# Sequence changes in a minibinder against a Ruegeria FkbM domain protein

The starting design was a 63-residue minibinder modelled against a methyltransferase FkbM domain-containing protein from Ruegeria, or possibly one domain of it. All structures and binding effects described here were computed, and none was measured.

Target sequence: MLPTPEPDMTTADRRAFLADVVRPFDLGHKLIRIGEFGDGGYLLPNDLDDIVACFSPGVSVQSSFEMDLAKHDIPSFMADGSVDEPMLSVPNSVFIKKHLAAKSGDDVISLEDWMAELAPPEGDMILQMDIEAAEYPVLSTLPTALLHRFRIIVLELHRIPSILMKPGAFQRAYPALSALKDGFVCAHIHPNNASGTVEIEDETFPRVIEATFLRRDRVKQAVPSTQFPHPLDRRHRPGGPVLTLPREWIGPASGGQ

Starting binder sequence: SDEEILELLRQFDLEPKPGADPDGSYTVSDFKNESEFTDGELRYIQYLLDRASPEALRAFFAR

Here is the predicted structure of the unmutated complex.
């Protein structure tokens, strides 16, 4: 049974909820960049010891993230229904030509079924997911025990203005966002400067962000992050605008009574 | 299956233009909220529109 939001949440309530999910903290691990390019590269907590695999759905453009993980002896399992094979040959990788969905079918696979096929029986893993808003149904139906196999989760979160302004979109995203909030703490966010912004009430929101989460048992401290962009961040579109982040995500955390 | 594809399309809250395609053959330009989406999202939406049957799309967008 999926959790449901309060039926009378306002846009302000949804903004506060999302801020609780994506507000980034210095979690006691120095951030490192995995993936050299702005598109397809991400900042992670430097907590990669004993990671046994990465599940990396959405690899249609670049595999530099997975190539860098291979240098850390971390194999990657990749999925993308839009290509026949990844552009780069990643050592010790497995690729399937399917998109992720909440339930498996002919051209789609659930994250649960995919993990049942390929996940090592023990050990922590990385999830790196950029699947064009499918993250919400995919993560909403994943059992908590399987979600917690991931020590580090890197997401591109899509459709942010819709989730904030439309109760139906929020309701569909809520179980996934709740699961992230419950099991993880955000370590970093970066707006996708290729995707633009929308003004909502008194603030400007990016349409798409990169967000990195660390499972709570790995957290050593939770000090609000203060530098945006991080020195290791790179814009998705080089030479494009530097997008601002909402104050409720990056400003003082003490305002939530 | 059509049900699985339609569930993925639901994430986008697509709004057909008045008089949009009665035959169920849709392109992204058939939606008045097209400008809400990134280029990547539009390509994925078109992929999904091409995979669902015309009958399923007509029923889905008929409200």

Two binder helices and the loop between them met the target. In helix 1, L8, Q11 and F12 rested on the target's A101, P137 and A133, respectively. In the loop, D13 formed a salt bridge with target R172, and E36 with target R159 and K166. In helix 2, E41 and Y44 lay against target E132, and Y44 and Y47 against target H99.

Each variant was built on and compared with the reference, the best design up to that point. Mutated positions always belong to the binder.

## 1. Positions 4 and 41

Mutating E to A at position 4 and E to R at position 41 seemed to diminish predicted affinity sharply. No reliable pose emerged. E4 had only grazed the target, whereas E41 had packed on target H158 and made a backbone hydrogen bond with target E132. Arginine might have been expected to relieve the like-charge pairing with E132, but it is bulkier, and neither mutation was isolated.

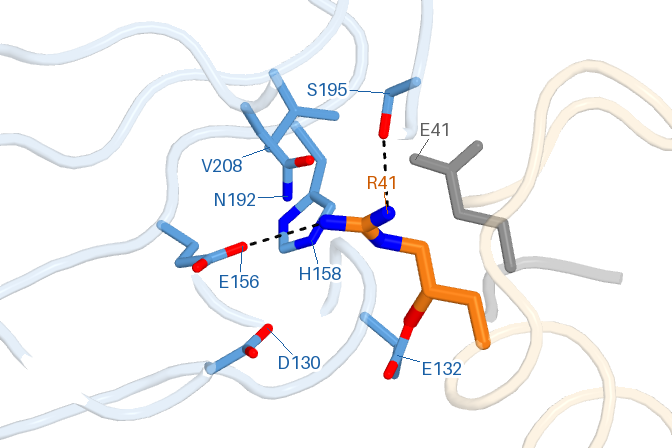
E to R at position 41 near target E132 and H158, with the old side chain gray, the new one orange and target residues blue. Here and below, any dashes link polar atoms that lie close in one sampled model; the text goes by what most predictions agree on, which may be fewer bonds.

## 2. Position 36

The computed outcome of E to R at position 36 was a severely destabilized complex, with no dependable pose. This loop glutamate had formed salt bridges with target R159 and K166 and a backbone hydrogen bond with target R207. A positive charge among these basic residues was probably repelled.

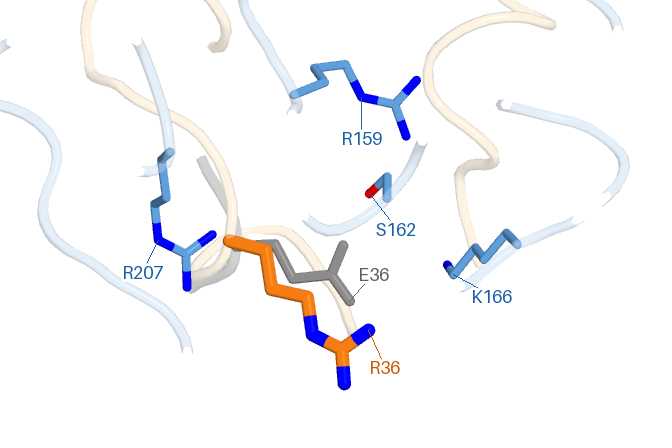
E to R at position 36, with target R159, K166 and R207.

## 3. Positions 11 and 41

Predicted affinity after Q to S at position 11 and E to R at position 41 stood far below that of the reference. Again the binder could not be placed with confidence. Serine shortened a side chain that had rested on target P137. Suspicion fell on R41, common to this variant and the first, although it was never tested alone.

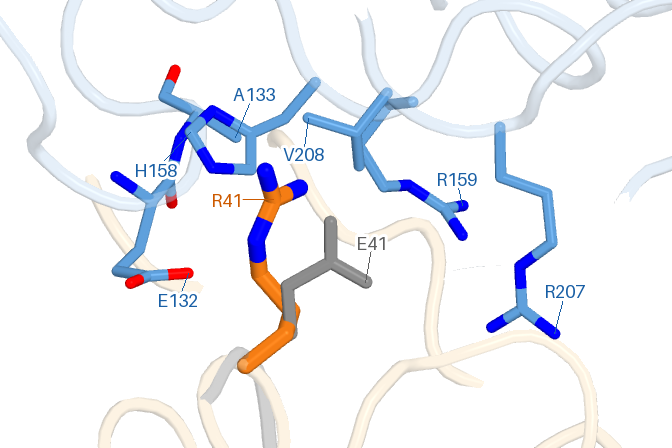
E to R at position 41, laid onto the earlier pose beside target E132, H158 and R159.

## 4. Positions 4 and 44

With E to D at position 4 and Y to K at position 44, the binder was predicted to outbind the reference. Y44 had packed on target H99 and E132. K44 stayed against E132 and hydrogen-bonded to the backbone of target I131, while binder E41 also settled against E132. A flexible, positive side chain plausibly suited this acidic spot. D4 remained marginal to the interface, but its share could not be separated. Both mutations were carried forward.

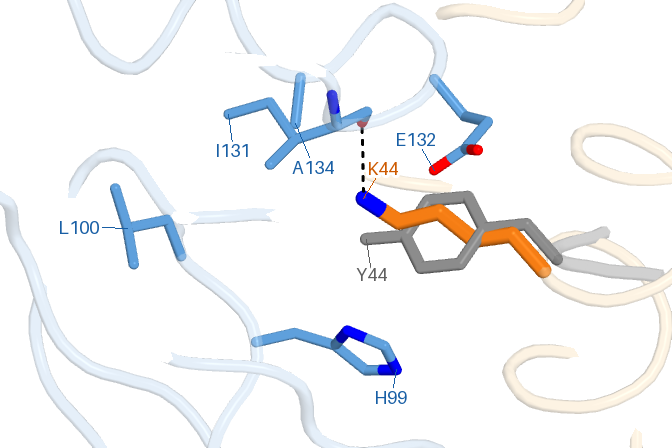
Y to K at position 44, with target H99, I131 and E132.

## 5. Position 11

Mutating Q to N at position 11 appeared to enhance predicted affinity. The shorter amide packed on target A133 instead of P137. At the binder's N terminus, S1 gained a backbone hydrogen bond with target D107, and D4 engaged target G105 and D106, while binder L8 and R10 lost contact with target A101 and R172, respectively. Removing one methylene may have let helix 1 seat differently. This variant became the reference.

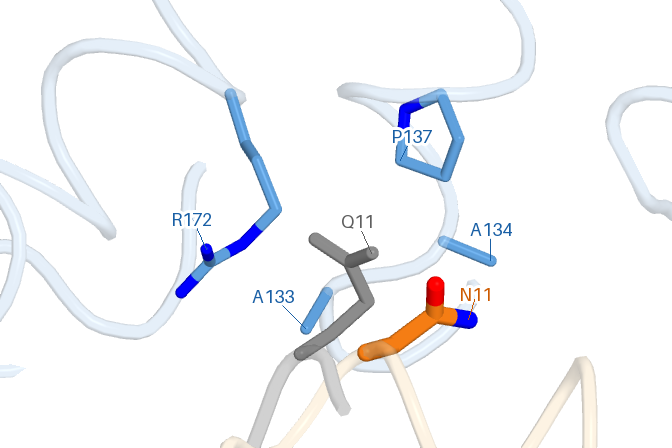
Q to N at position 11, with target A133 and P137.

## 6. Position 11

In the model, N to T at position 11 strongly destabilized the complex. Threonine packed on target P137 rather than A133, and the newly gained contacts of binder S1 and D4 disappeared, although binder L8 regained target A101. Threonine branches close to the backbone and lacks the amide, and either difference may have unsettled the helix's fit.

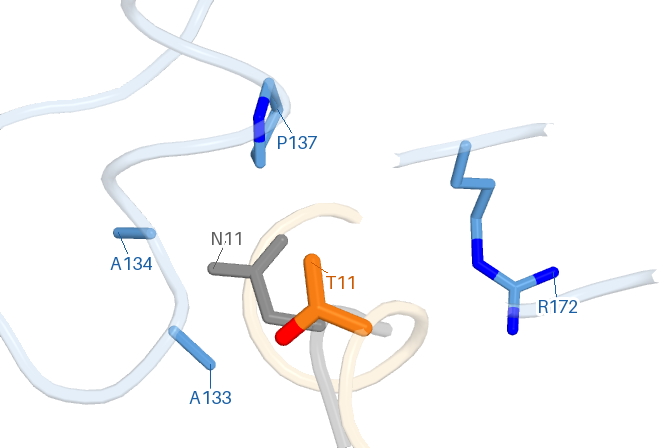
N to T at position 11, with target A133 and P137.

## 7. Position 8

Computed affinity after L to V at position 8 fell below that of the reference. Leucine had reached target H99 and V108 from helix 1, but valine reached only H99. Binder Y47 also lost its hydrogen bond to H99. Despite gains around target E132, the shorter side chain probably filled this patch less well.

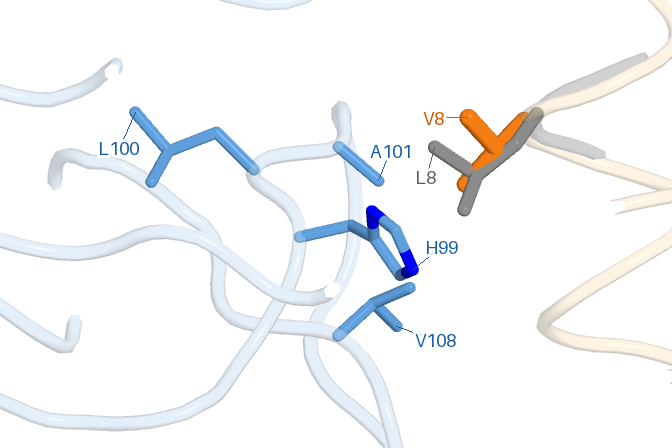
L to V at position 8, with target H99, A101 and V108.

## 8. Positions 11 and 47

With N to D at position 11 and Y to W at position 47, the binder was expected to underperform the reference by a wide margin. D11 traded packing on target A133 for a salt bridge with target R172. W47 packed on target H99 and D107, but lacked tyrosine's hydrogen bonds to H99 and the backbone of target G81. N-terminal contacts were lost as well. The new salt bridge evidently did not compensate, though either mutation could have caused the decline.

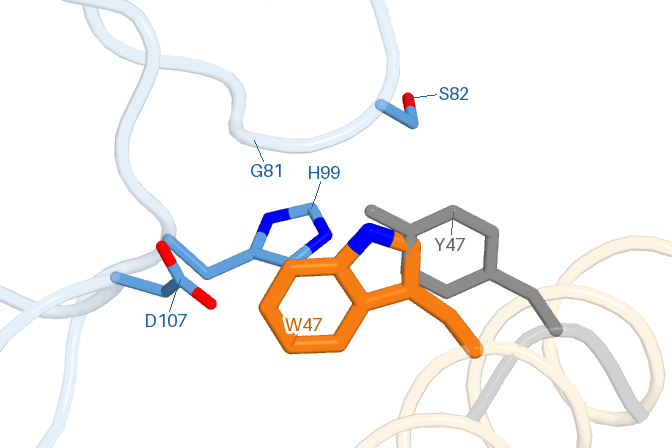
Y to W at position 47, with target G81, S82, H99 and D107.

## 9. Positions 8 and 11

Combining L to V at position 8 with N to F at position 11 seemed to reduce predicted affinity greatly. F11 spread across target A133, Y136, P137 and R172, but the pose shifted, V8 merely brushed target A134, and N-terminal contacts were lost. Because V8 alone had cost less, the bulky ring probably added to the harm by displacing helix 1.

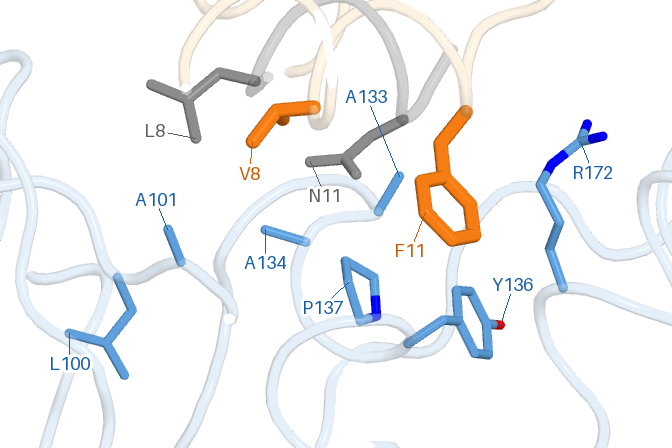
N to F at position 11 and L to V at position 8, with target A101, A133, Y136, P137 and R172.

## 10. Positions 4 and 12

The predicted outcome of D to P at position 4 and F to L at position 12 was a more stable complex. D4 had hydrogen-bonded to the backbone of target D106 and D107, but sat close to their negative charges. P4 packed on target K103 instead. Proline removed that charge conflict and is often accommodated in a helix's first turn.

L12 gave up phenylalanine's packing on target E132 but kept the backbone hydrogen bond with target R159. Binder L8 moved onto target A101 and A134, and binder N11 hydrogen-bonded to the backbone of target A133. The bond between binder S1 and target D107 was lost, so it appeared dispensable. Both mutations entered the reference, with their contributions unresolved.

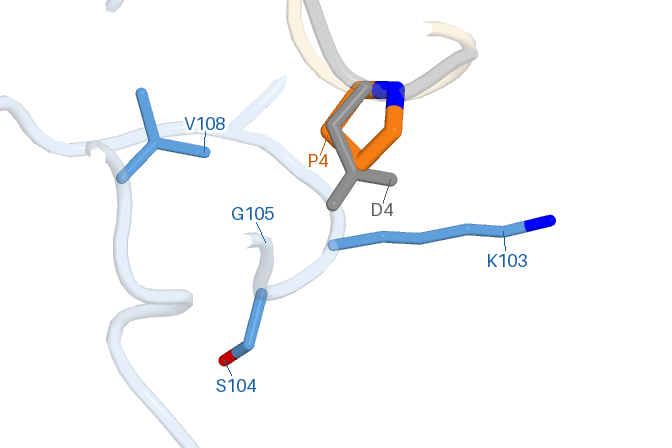
D to P at position 4 near target K103 and G105, with the old binder laid onto the new pose.

## 11. Position 36

Predicted affinity after E to D at position 36 stood level with that of the reference. Aspartate kept the backbone hydrogen bonds with target R159 and R207 but lost the salt bridges with R159 and K166. Taken with the arginine result, this suggested that compatible charge mattered more than exact pairing. The reference kept E36.

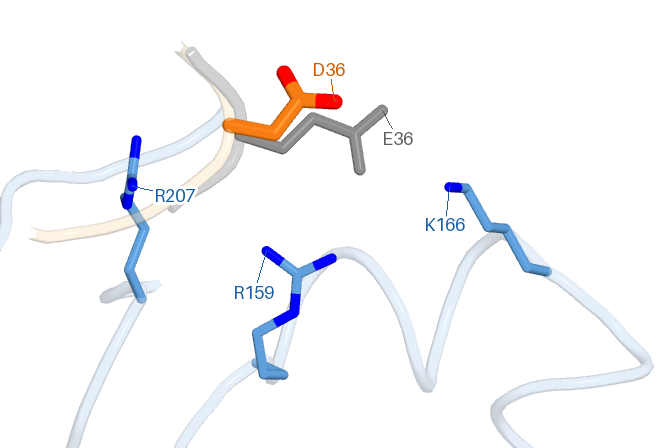
E to D at position 36, with target R159, K166 and R207.

## 12. Positions 12 and 15

With L to Y at position 12 and E to S at position 15, the binder was predicted to track the reference closely. Y12 packed on target A133 and hydrogen-bonded to the backbone of target E132, replacing the bond with target R159. S15 lost only a faint contact with target K166. Binder E7 gained a salt bridge with target K103, while binder K44 lost one with E132. These changes may have balanced, and neither mutation was retained.

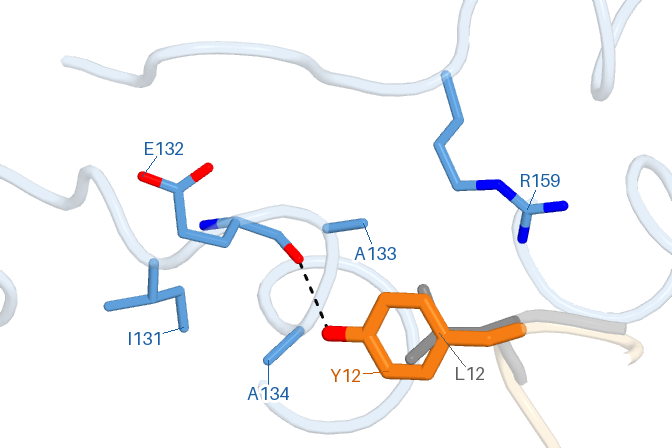
L to Y at position 12, with target E132, A133 and R159.

## 13. Positions 37 and 38

Mutating F to Q at position 37 and T to M at position 38 appeared to weaken predicted binding severely. No trustworthy pose remained. In the loop, F37 had packed on target R159 and T38 on target S195. Losing an aromatic face against arginine, or crowding the serine with a longer side chain, could each have been responsible.

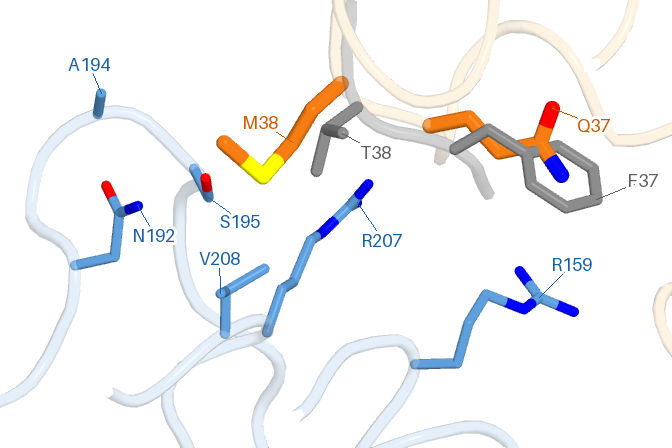
F to Q at position 37 and T to M at position 38, laid onto the earlier pose near target R159 and S195.

## 14. Position 4

The modelled result of P to S at position 4 was a much less stable complex. Serine replaced packing on target K103 with a hydrogen bond to its backbone, and binder E3 gained a salt bridge with that lysine. Binder K44 lost its salt bridge with target E132, but that had been tolerated in variant 12. The contacts explained little, and proline's rigidity may have mattered more.

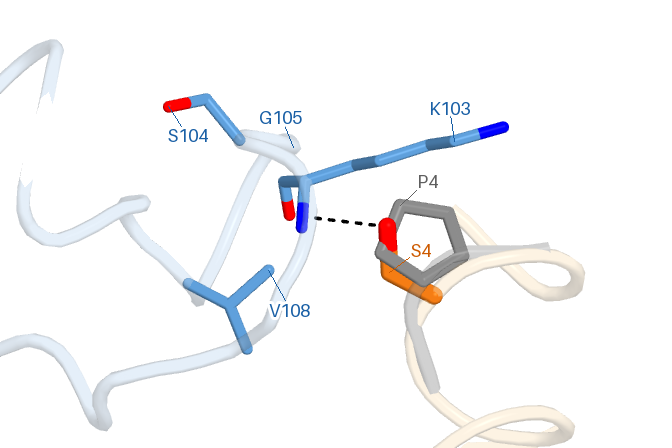
P to S at position 4, with target K103, S104 and G105.

## 15. Positions 4 and 10

Computed affinity after P to E at position 4 and R to A at position 10 lay far below that of the reference. E4 only skimmed the target loop around K103, and the salt bridge between binder K44 and target E132 was again absent. Position 10 hardly touched target R172 with either side chain. Given the serine result, losing proline was the likelier cause.

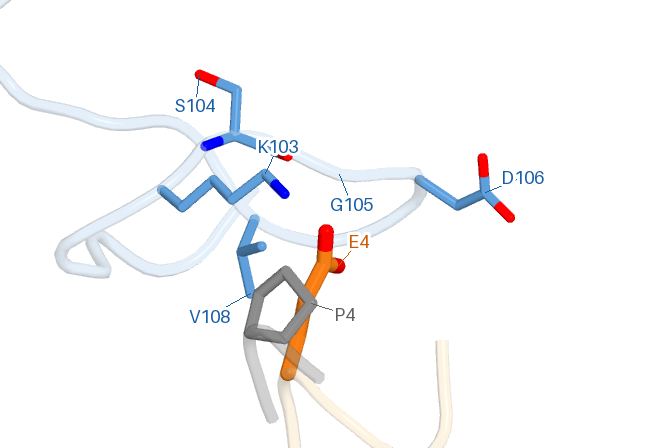
P to E at position 4, with target K103, G105 and D106.

## 16. Positions 35 and 47

Carrying S to G at position 35 and Y to F at position 47, the binder was expected to match the reference. G35 preserved the backbone hydrogen bond with target R207, and F47 packed on target G81 and H99 as tyrosine had. Neither hydroxyl seemed necessary in this pose. The reference was unchanged.

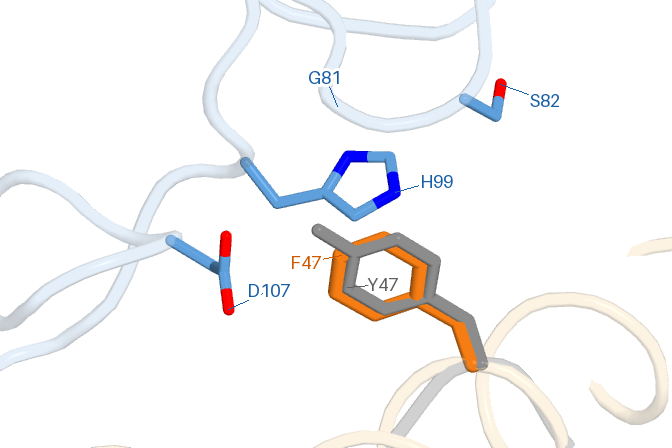
Y to F at position 47, with target G81 and H99.

## 17. Positions 38 and 51

Mutating T to S at position 38 and R to P at position 51 seemed to lower predicted affinity steeply. S38 largely lost contact with target S195, and P51 gave up the salt bridge with target D107. Proline this far into helix 2 could also have distorted it, since it cannot donate a backbone hydrogen bond. The two effects were not separated.

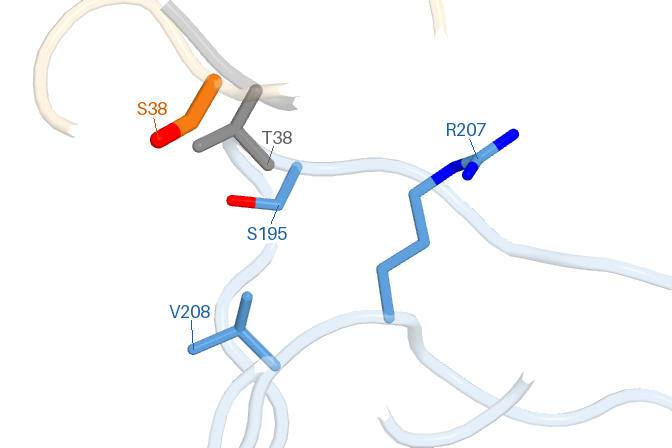
T to S at position 38, with target S195, R207 and V208.

## 18. Position 5

In the prediction, I to V at position 5 left the complex essentially unchanged. Isoleucine had scarcely reached target V108 from helix 1, and valine made no lasting contact, so there was probably little to lose. The reference kept I5.

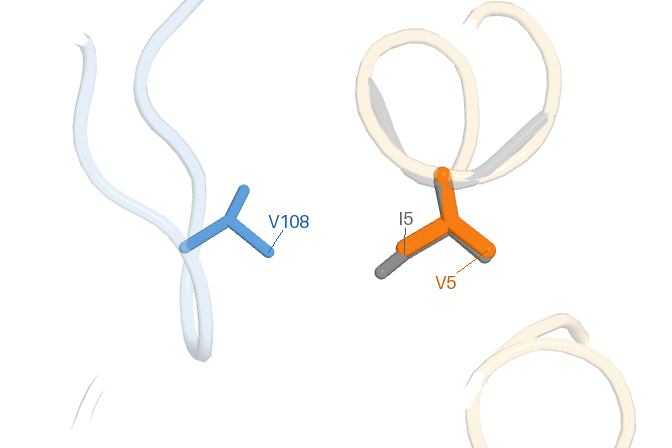
I to V at position 5, with target V108.

## The best design and the target's preferences

The best design was variant 10, which had a confidently modelled interface and was predicted to bind far better than the start. Its net mutations were E to P at position 4, Q to N at position 11, F to L at position 12 and Y to K at position 44.

Final binder sequence: SDEPILELLRNLDLEPKPGADPDGSYTVSDFKNESEFTDGELRKIQYLLDRASPEALRAFFAR

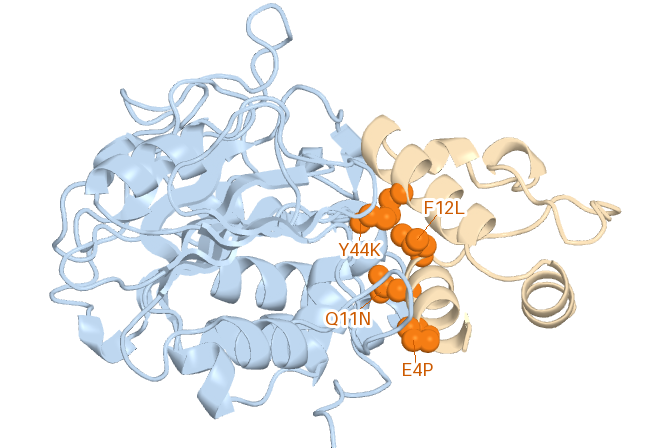
The final complex, with the target pale blue, the binder pale orange and side chains that differ from the start as orange spheres.

In helix 1, the predictions favored proline at position 4 against target K103, leucine at position 8 against target A101 and A134, and asparagine at position 11 beside target A133. In the loop, they favored an acidic residue at position 36, facing the target's basic patch. The best design also kept D13 paired with target R172, and F37 and T38 against target R159 and S195. In helix 2, the favored arrangement placed E41 and K44 around target E132, tyrosine or phenylalanine at position 47 against target H99, and R51 opposite target D107. Positions 5, 12, 15 and 35 tolerated the alternatives tried in the later variants.

The clearest changes to avoid, on these predictions, were serine at position 4, valine at position 8, threonine at position 11 and arginine at position 36. Arginine at position 41, aspartate or phenylalanine at position 11, tryptophan at position 47, proline at position 51 and replacements at positions 37 and 38 were also disfavored, though only in paired mutations.